# A nanobody against an LpdD-like protein

Our target is an LpdD-like chaperone-like domain-containing protein from a Clostridiales bacterium, possibly just one domain of it. The site spans strands, loops and helices, mixing hydrophobic and charged side chains.

Here is the target: MSYINCFELTAGKPPYKLFASVSGTFQGINIYVGGGTDPHIGSVAISIPRASLEDPNKRSCTTSVFNCIGHKDDIVAKIFSEAVCIKYDCVVTVSAGIHIDNASSDQIDEIKKISKDLLNSLLIELEKHARKGEQK

And here is our starting nanobody: EVQLVESGGGLVQPGGSLRLSCAASGFTISLALMSWVRQAPGKGLEWVSYIGYTSTRINYADSVKGRFTISRDNSKNTLYLQMNSLRAEDTASYYCARLFVITFEPDVWGQGTLVTVSS

This is the structural model for those sequences.
Amino acid sequence: MSYINCFELTAGKPPYKLFASVSGTFQGINIYVGGGTDPHIGSVAISIPRASLEDPNKRSCTTSVFNCIGHKDDIVAKIFSEAVCIKYDCVVTVSAGIHIDNASSDQIDEIKKISKDLLNSLLIELEKHARKGEQK
Amino acid sequence: EVQLVESGGGLVQPGGSLRLSCAASGFTISLALMSWVRQAPGKGLEWVSYIGYTSTRINYADSVKGRFTISRDNSKNTLYLQMNSLRAEDTASYYCARLFVITFEPDVWGQGTLVTVSS
Repeated sequence: MSYINCFELTAGKPPYKLFASVSGTFQGINIYVGGGTDPHIGSVAISIPRASLEDPNKRSCTTSVFNCIGHKDDIVAKIFSEAVCIKYDCVVTVSAGIHIDNASSDQIDEIKKISKDLLNSLLIELEKHARKGEQK
Repeated sequence: EVQLVESGGGLVQPGGSLRLSCAASGFTISLALMSWVRQAPGKGLEWVSYIGYTSTRINYADSVKGRFTISRDNSKNTLYLQMNSLRAEDTASYYCARLFVITFEPDVWGQGTLVTVSS
């Protein structure tokens, strides 16, 4: 019998609150990253792990990105997908949709900072789950 | 149907070596997080090692580091555990398992192969 493990994390405060909804299978990890005033779906990324072409002892990944017309959430989708894929050596998919009405460049920079905080929290939470499994 | 079948166990003297095999069917071993788990007589389960989608993610329990090596042959869809410098405390039934990637919980187990380390 297969089952899916799910959890959610948040970072930041309104109107810059972001969240990640995470689900895992035996094959990989699926993530939705949303937030701001009107969460949506603007981009999807998939990363597949591989040994680095430059150094076969290091891990890298191959990422494909699809952007919805008029959306530029690909940076968030790609950063999350690649970081988790490289860290956990599994297939990772990320959809992302963060929207702030009439966002200034300062607000966009704040969202980028909060996105990195959320990613760090996600990597920590994934490590907690792995540590529990290893001790069983 | 998904199956894991272990083999290669037996009786070995302390300091000896064994290689365990785990043949997988019903899925592709290179697309899964795979592990070895052991259970000594009358004891609970002890995690031994795992290997990720690529061989760049490999980890061992402290009790076996430097003595055991996990590997796989994707062309044979088979997982291996090379056990060297065996000790009496390595006596156990050894199981291979496929793990969920977040929790490391097994979703498929083999039936196990017995390793006995004794003079």

Every structure and outcome here is a model's prediction, and none comes from an experiment. Numbering runs sequentially along each chain, with no antibody scheme. Each variant changes the best design so far and is compared with it.

## Thr54 to Leu, Arg98 to Lys

We evaluate Thr54 to Leu with Arg98 to Lys, and predicted binding is far weaker. No reliable pose emerges. Thr54, in CDR2, hydrogen-bonds to the target's Asp89, and leucine has no hydroxyl to offer. Shortening Arg98, which rests on the target's Phe26, may also contribute.

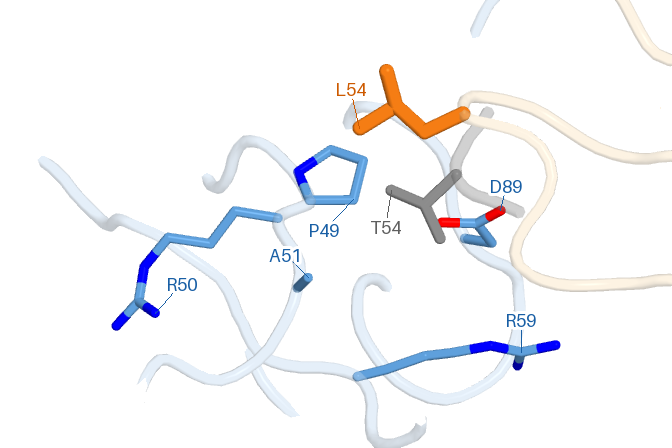
Thr54 to Leu near the target's Pro49 and Asp89, with the old side chain gray, the new one orange and target residues blue. These views use one predicted model apiece and draw its polar contacts as dashes; the discussion ignores those that don't recur across predictions.

## Gly52 to His, Arg98 to Asp

What Gly52 to His with Arg98 to Asp produces is much weaker predicted binding, with no trustworthy pose. Gly52 grazes the target's Asp89, so a ring might crowd it, while aspartate reverses the charge at 98.

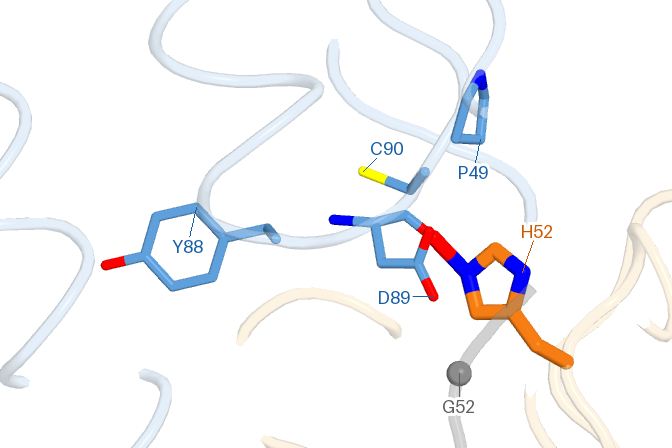
Gly52 to His near the target's Tyr88 and Asp89.

## Thr54 to Pro, Phe100 to Tyr

Thr54 to Pro with Phe100 to Tyr yields a far looser predicted binder, without a dependable pose. Proline has neither a hydroxyl nor a backbone NH to donate to the target's Asp89. Tyrosine adds a hydroxyl where Phe100 meets the target's Ser2, Tyr3 and Thr25.

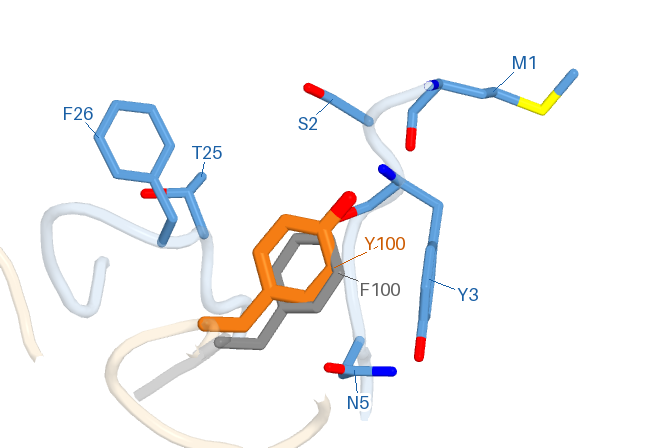
Phe100 to Tyr, laid onto the earlier design's pose, near the target's Tyr3 and Thr25.

## Arg57 to Ile, Thr103 to Asp

For Arg57 to Ile with Thr103 to Asp, the computed verdict is a large loss. The pose is uncertain. Isoleucine cannot reproduce arginine's hydrogen bond to the target's Tyr88 backbone, and aspartate brings charge where Thr103 touches the target's Asn5. Either could matter.

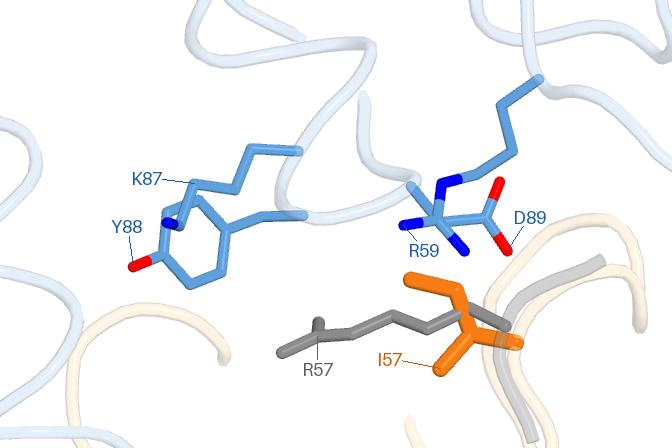
Arg57 to Ile near the target's Arg59, Tyr88 and Asp89.

## Phe100 to Met, Phe104 to Arg

The variant with Phe100 to Met and Phe104 to Arg is a stronger predicted binder. In CDR3, flexible Met100 keeps the target's Tyr3 and Thr25 and trades Ser2 for Phe26, a good partner for sulfur. Arg104 packs only against the target's Ala130, giving up Gly133 and Glu134, though its charge may suit that glutamate. We keep both changes.

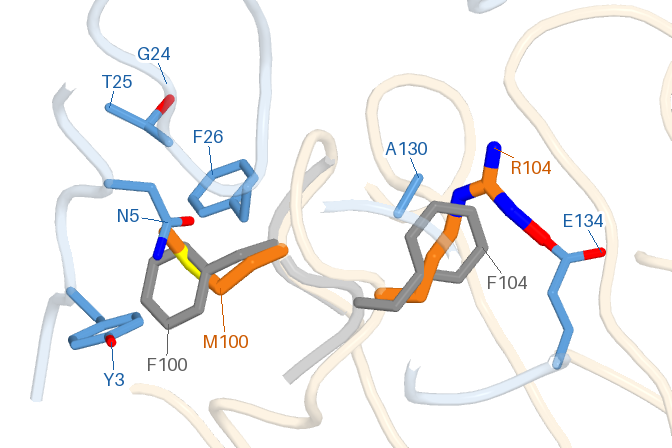
Phe100 to Met and Phe104 to Arg near the target's Phe26, Ala130 and Glu134.

## Ser55 to Asp, Leu99 to Phe, Asp107 to Tyr

We evaluate Ser55 to Asp, Leu99 to Phe and Asp107 to Tyr together, and predicted binding falls sharply. No credible pose remains. All three original residues only brush the target, the latter two at Phe26, where two new rings may not fit.

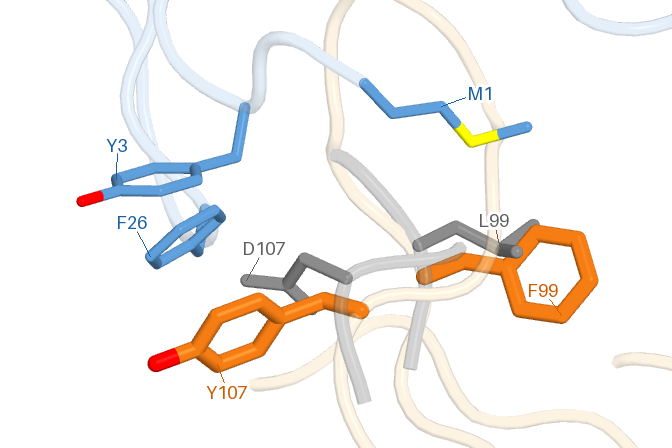
Asp107 to Tyr and Leu99 to Phe near the target's Met1, Tyr3 and Phe26.

## Arg98 to Tyr, Ile102 to Val

What Arg98 to Tyr with Ile102 to Val produces is far weaker predicted binding, and an unresolved pose. Ile102 nestles among the target's Gly24, Ile29, Leu126 and His129. Valine, a carbon shorter, may underfill that pocket, but Arg98 is gone too.

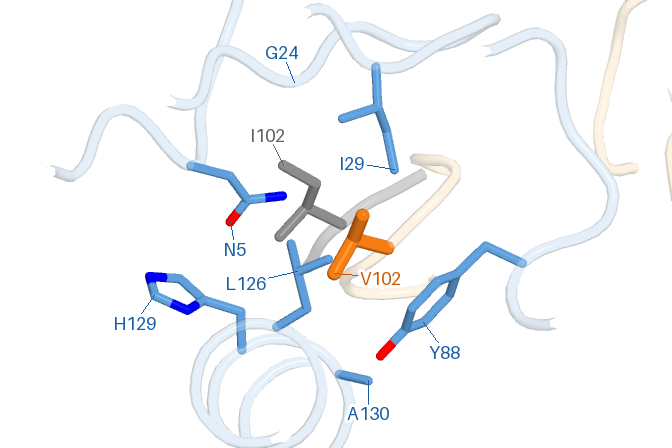
Ile102 to Val near the target's Ile29, Leu126 and His129.

## Leu31 to Arg, Arg104 to Met

Leu31 to Arg with Arg104 to Met yields a roughly equivalent predicted binder. Position 31, in CDR1, loosens its contact with the target's Gln27, while Met104 covers the target's Gly133 and Glu134 as well as Ala130. The effects may cancel, and we keep neither.

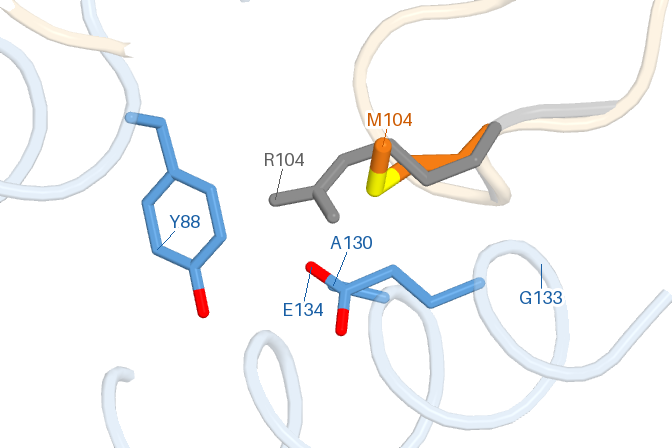
Arg104 to Met near the target's Ala130, Gly133 and Glu134.

## Ile102 to Val, Asp107 to Glu

For Ile102 to Val with Asp107 to Glu, the computed verdict is a loss. Valine no longer reaches the target's Gly24, and neighboring Val101 slips off the target's Ile29. Glu107 gains packing against the target's Phe26, so I suspect the underfilled pocket.

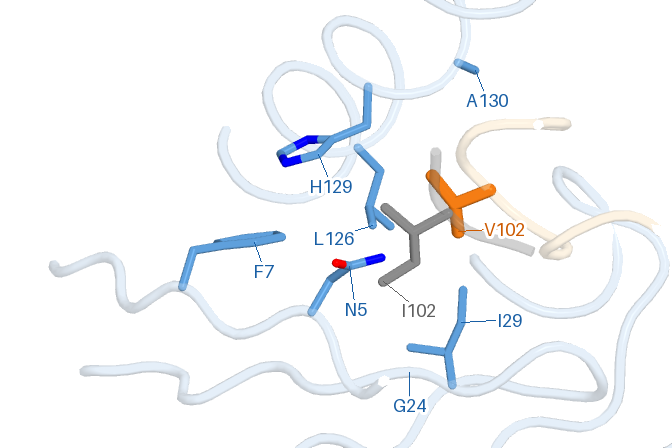
Ile102 to Val near the target's Gly24, Ile29 and Leu126.

## Tyr53 to Phe, Arg98 to Tyr

The variant with Tyr53 to Phe and Arg98 to Tyr is a much weaker predicted binder. We get no reliable pose. Phenylalanine retains the ring that lies against the target's Ile48, Pro49 and Val91, so suspicion falls more on replacing Arg98.

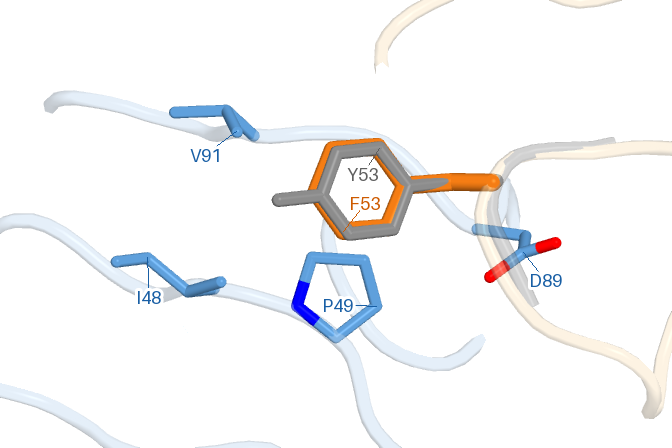
Tyr53 to Phe near the target's Ile48, Pro49 and Val91.

## Gly52 to Ser, Tyr53 to Ser

We evaluate Gly52 to Ser with Tyr53 to Ser, and predicted binding is about the same. The ring's packing disappears, but both serines hydrogen-bond to the target's Asp89, which may compensate. Neither change is carried forward.

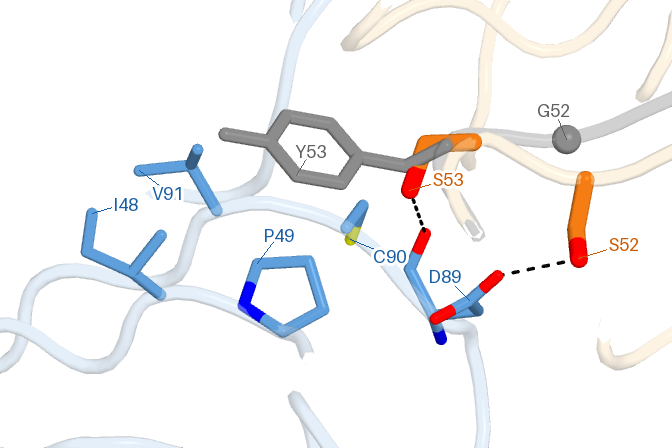
Gly52 to Ser and Tyr53 to Ser near the target's Pro49 and Asp89.

## Leu31 to Gln, Arg57 to Leu, Asp107 to Asn

What Leu31 to Gln, Arg57 to Leu and Asp107 to Asn produce is tighter predicted binding. Leu57 exchanges a hydrogen bond to the target's Tyr88 backbone for packing against that residue, and removes a positive charge near the target's Arg59. Gln31 and Asn107 only skim the target. We keep all three, unable to apportion credit.

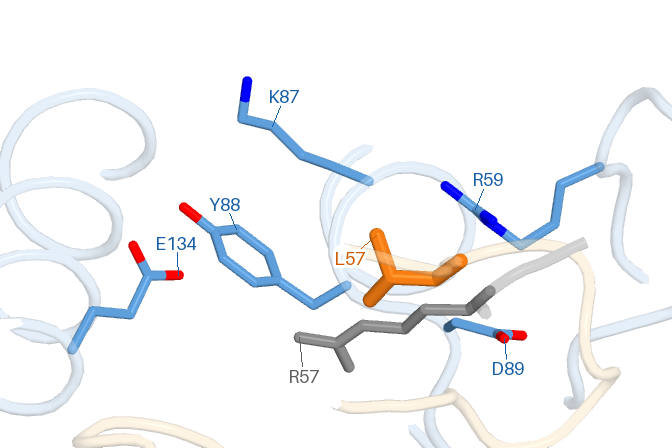
Arg57 to Leu near the target's Arg59, Tyr88 and Asp89.

## Thr28 to Pro, Tyr53 to Arg

Thr28 to Pro with Tyr53 to Arg yields a tighter predicted binder. Position 28 makes no lasting contact either way. Arg53 loses the target's Val91 but keeps Pro49 and a backbone hydrogen bond to Asp89. The contacts don't explain the gain; perhaps proline stiffens CDR1, or arginine complements that aspartate. Both stay.

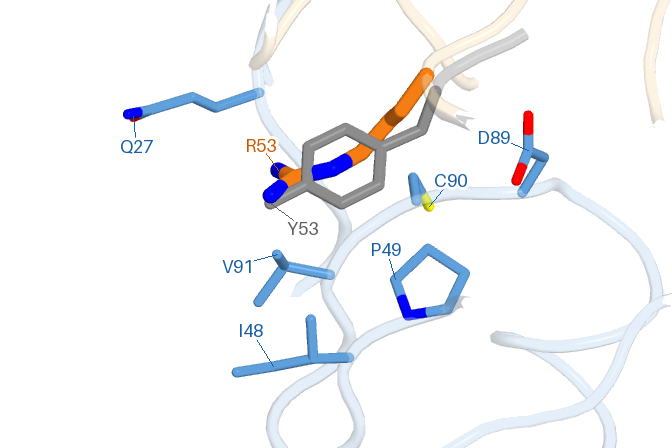
Tyr53 to Arg near the target's Pro49, Asp89 and Val91.

## Leu57 to Asp, Arg104 to Tyr

For Leu57 to Asp with Arg104 to Tyr, the computed verdict is a large loss. Asp57 gains a salt bridge to the target's Arg59, but stops packing against Asp89, which may repel it. Tyr104 forfeits the salt bridge that Arg104 makes to the target's Glu134 at this stage. One new ion pair does not guarantee a gain.

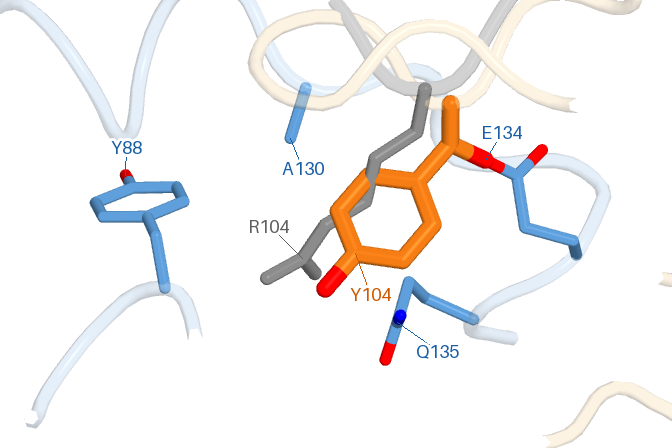
Arg104 to Tyr near the target's Ala130 and Glu134.

## Leu57 to Arg, Ile102 to Leu, Asn107 to Asp

The variant with Leu57 to Arg, Ile102 to Leu and Asn107 to Asp is a far weaker predicted binder. Arg57 puts like charge beside the target's Arg59. Leu102, branching differently, loses the target's Ile29 and His129 and a backbone hydrogen bond to Ala130. Both plausibly hurt, despite Asp107's hydrogen bond to the target's Ser2.

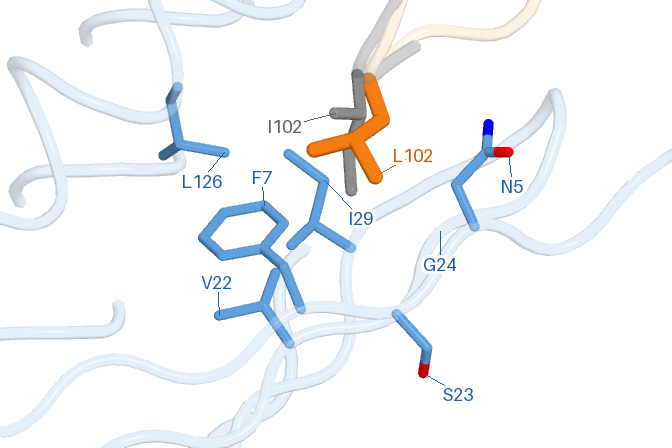
Ile102 to Leu near the target's Phe7, Ile29 and Leu126.

## Phe27 to Leu, Leu99 to Val

We evaluate Phe27 to Leu with Leu99 to Val, and predicted binding is stronger. In CDR1, Leu27 settles against the target's Phe26, which the binder's phenylalanine only grazed. Position 99 still just brushes it, and the binder's Asn59 gains a hydrogen bond to the target's Glu134. Smaller side chains may seat better here. We keep both.

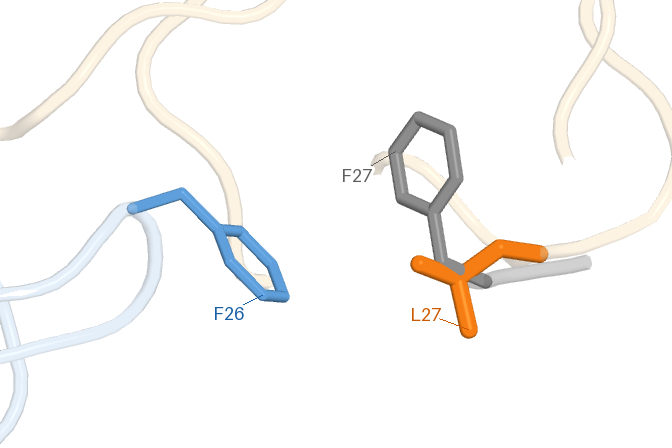
Phe27 to Leu beside the target's Phe26.

## Gly52 to Leu, Arg53 to Asn

What Gly52 to Leu with Arg53 to Asn produces is much weaker predicted binding. Leu52 presses a hydrophobic group against the target's Asp89. Asn53 hydrogen-bonds to that residue's backbone but leaves the target's Pro49. Since paired serines were tolerated earlier, I suspect leucine's bulk.

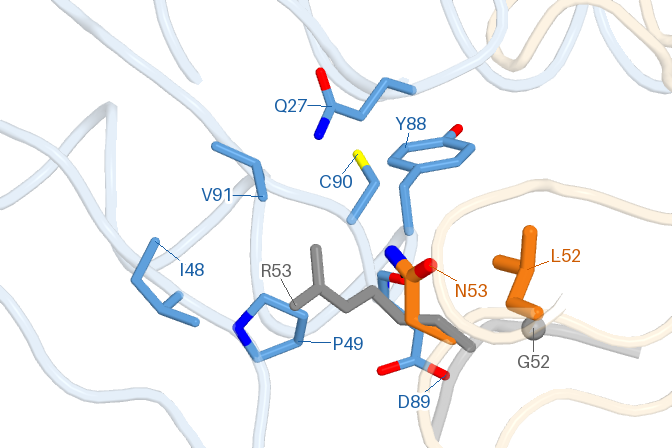
Gly52 to Leu and Arg53 to Asn near the target's Pro49 and Asp89.

## Ala32 to Met, Arg98 to Thr, Thr103 to Ser

Ala32 to Met, Arg98 to Thr and Thr103 to Ser yield a looser predicted binder. Met32 still touches the target's Phe26, and Ser103 swaps packing for a hydrogen bond to the target's Asn5. Short Thr98 loses the target altogether, a plausible cause.

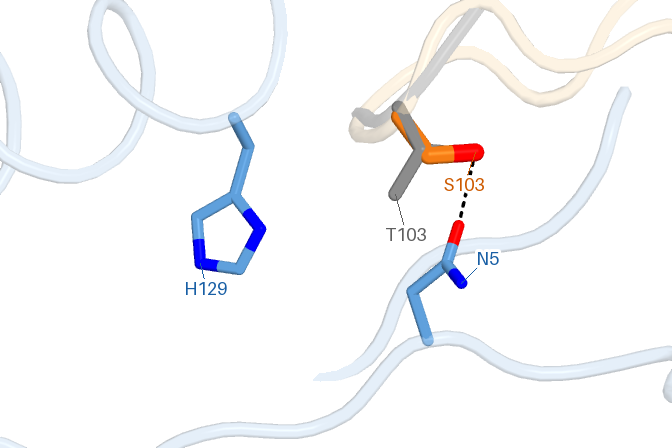
Thr103 to Ser near the target's Asn5 and His129.

## What this target wants

The best design overall carries Leu27, Pro28, Gln31, Arg53, Leu57, Val99, Met100, Arg104 and Asn107. Its interface is confidently modelled, and it is predicted to bind far better than the start.

Here is its sequence: EVQLVESGGGLVQPGGSLRLSCAASGLPISQALMSWVRQAPGKGLEWVSYIGRTSTLINYADSVKGRFTISRDNSKNTLYLQMNSLRAEDTASYYCARVMVITREPNVWGQGTLVTVSS

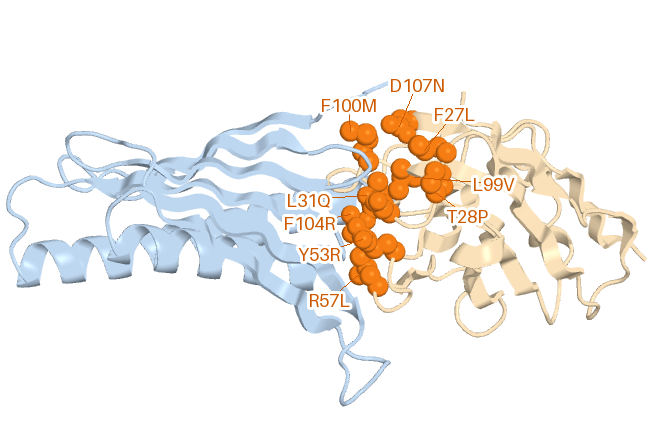
The final complex, with the target pale blue, the binder pale orange and side chains that differ from the start as orange spheres.

Our changes always came in groups, so these preferences are inferences. Around the target's Phe26, the predictions favor compact hydrophobic side chains at binder positions 27, 32 and 99, flexible Met100 and long Arg98. Val101 pairs its backbone with the target's Thr25, and Ile102 fills the pocket by the target's Ile29 and Leu126.

Around the target's Asp89, they favor a small residue at 52, arginine at 53, hydrogen-bonding Thr54 and uncharged Leu57, with Thr56 bonding to the target's Arg59. The binder's Tyr50 and Asn59 supply hydrogen bonds to the target's Glu134, with Arg104 nearby.

And they argue against bulk at 52, charge at 57, shortening or rebranching Ile102, and replacing Thr54 or Arg98.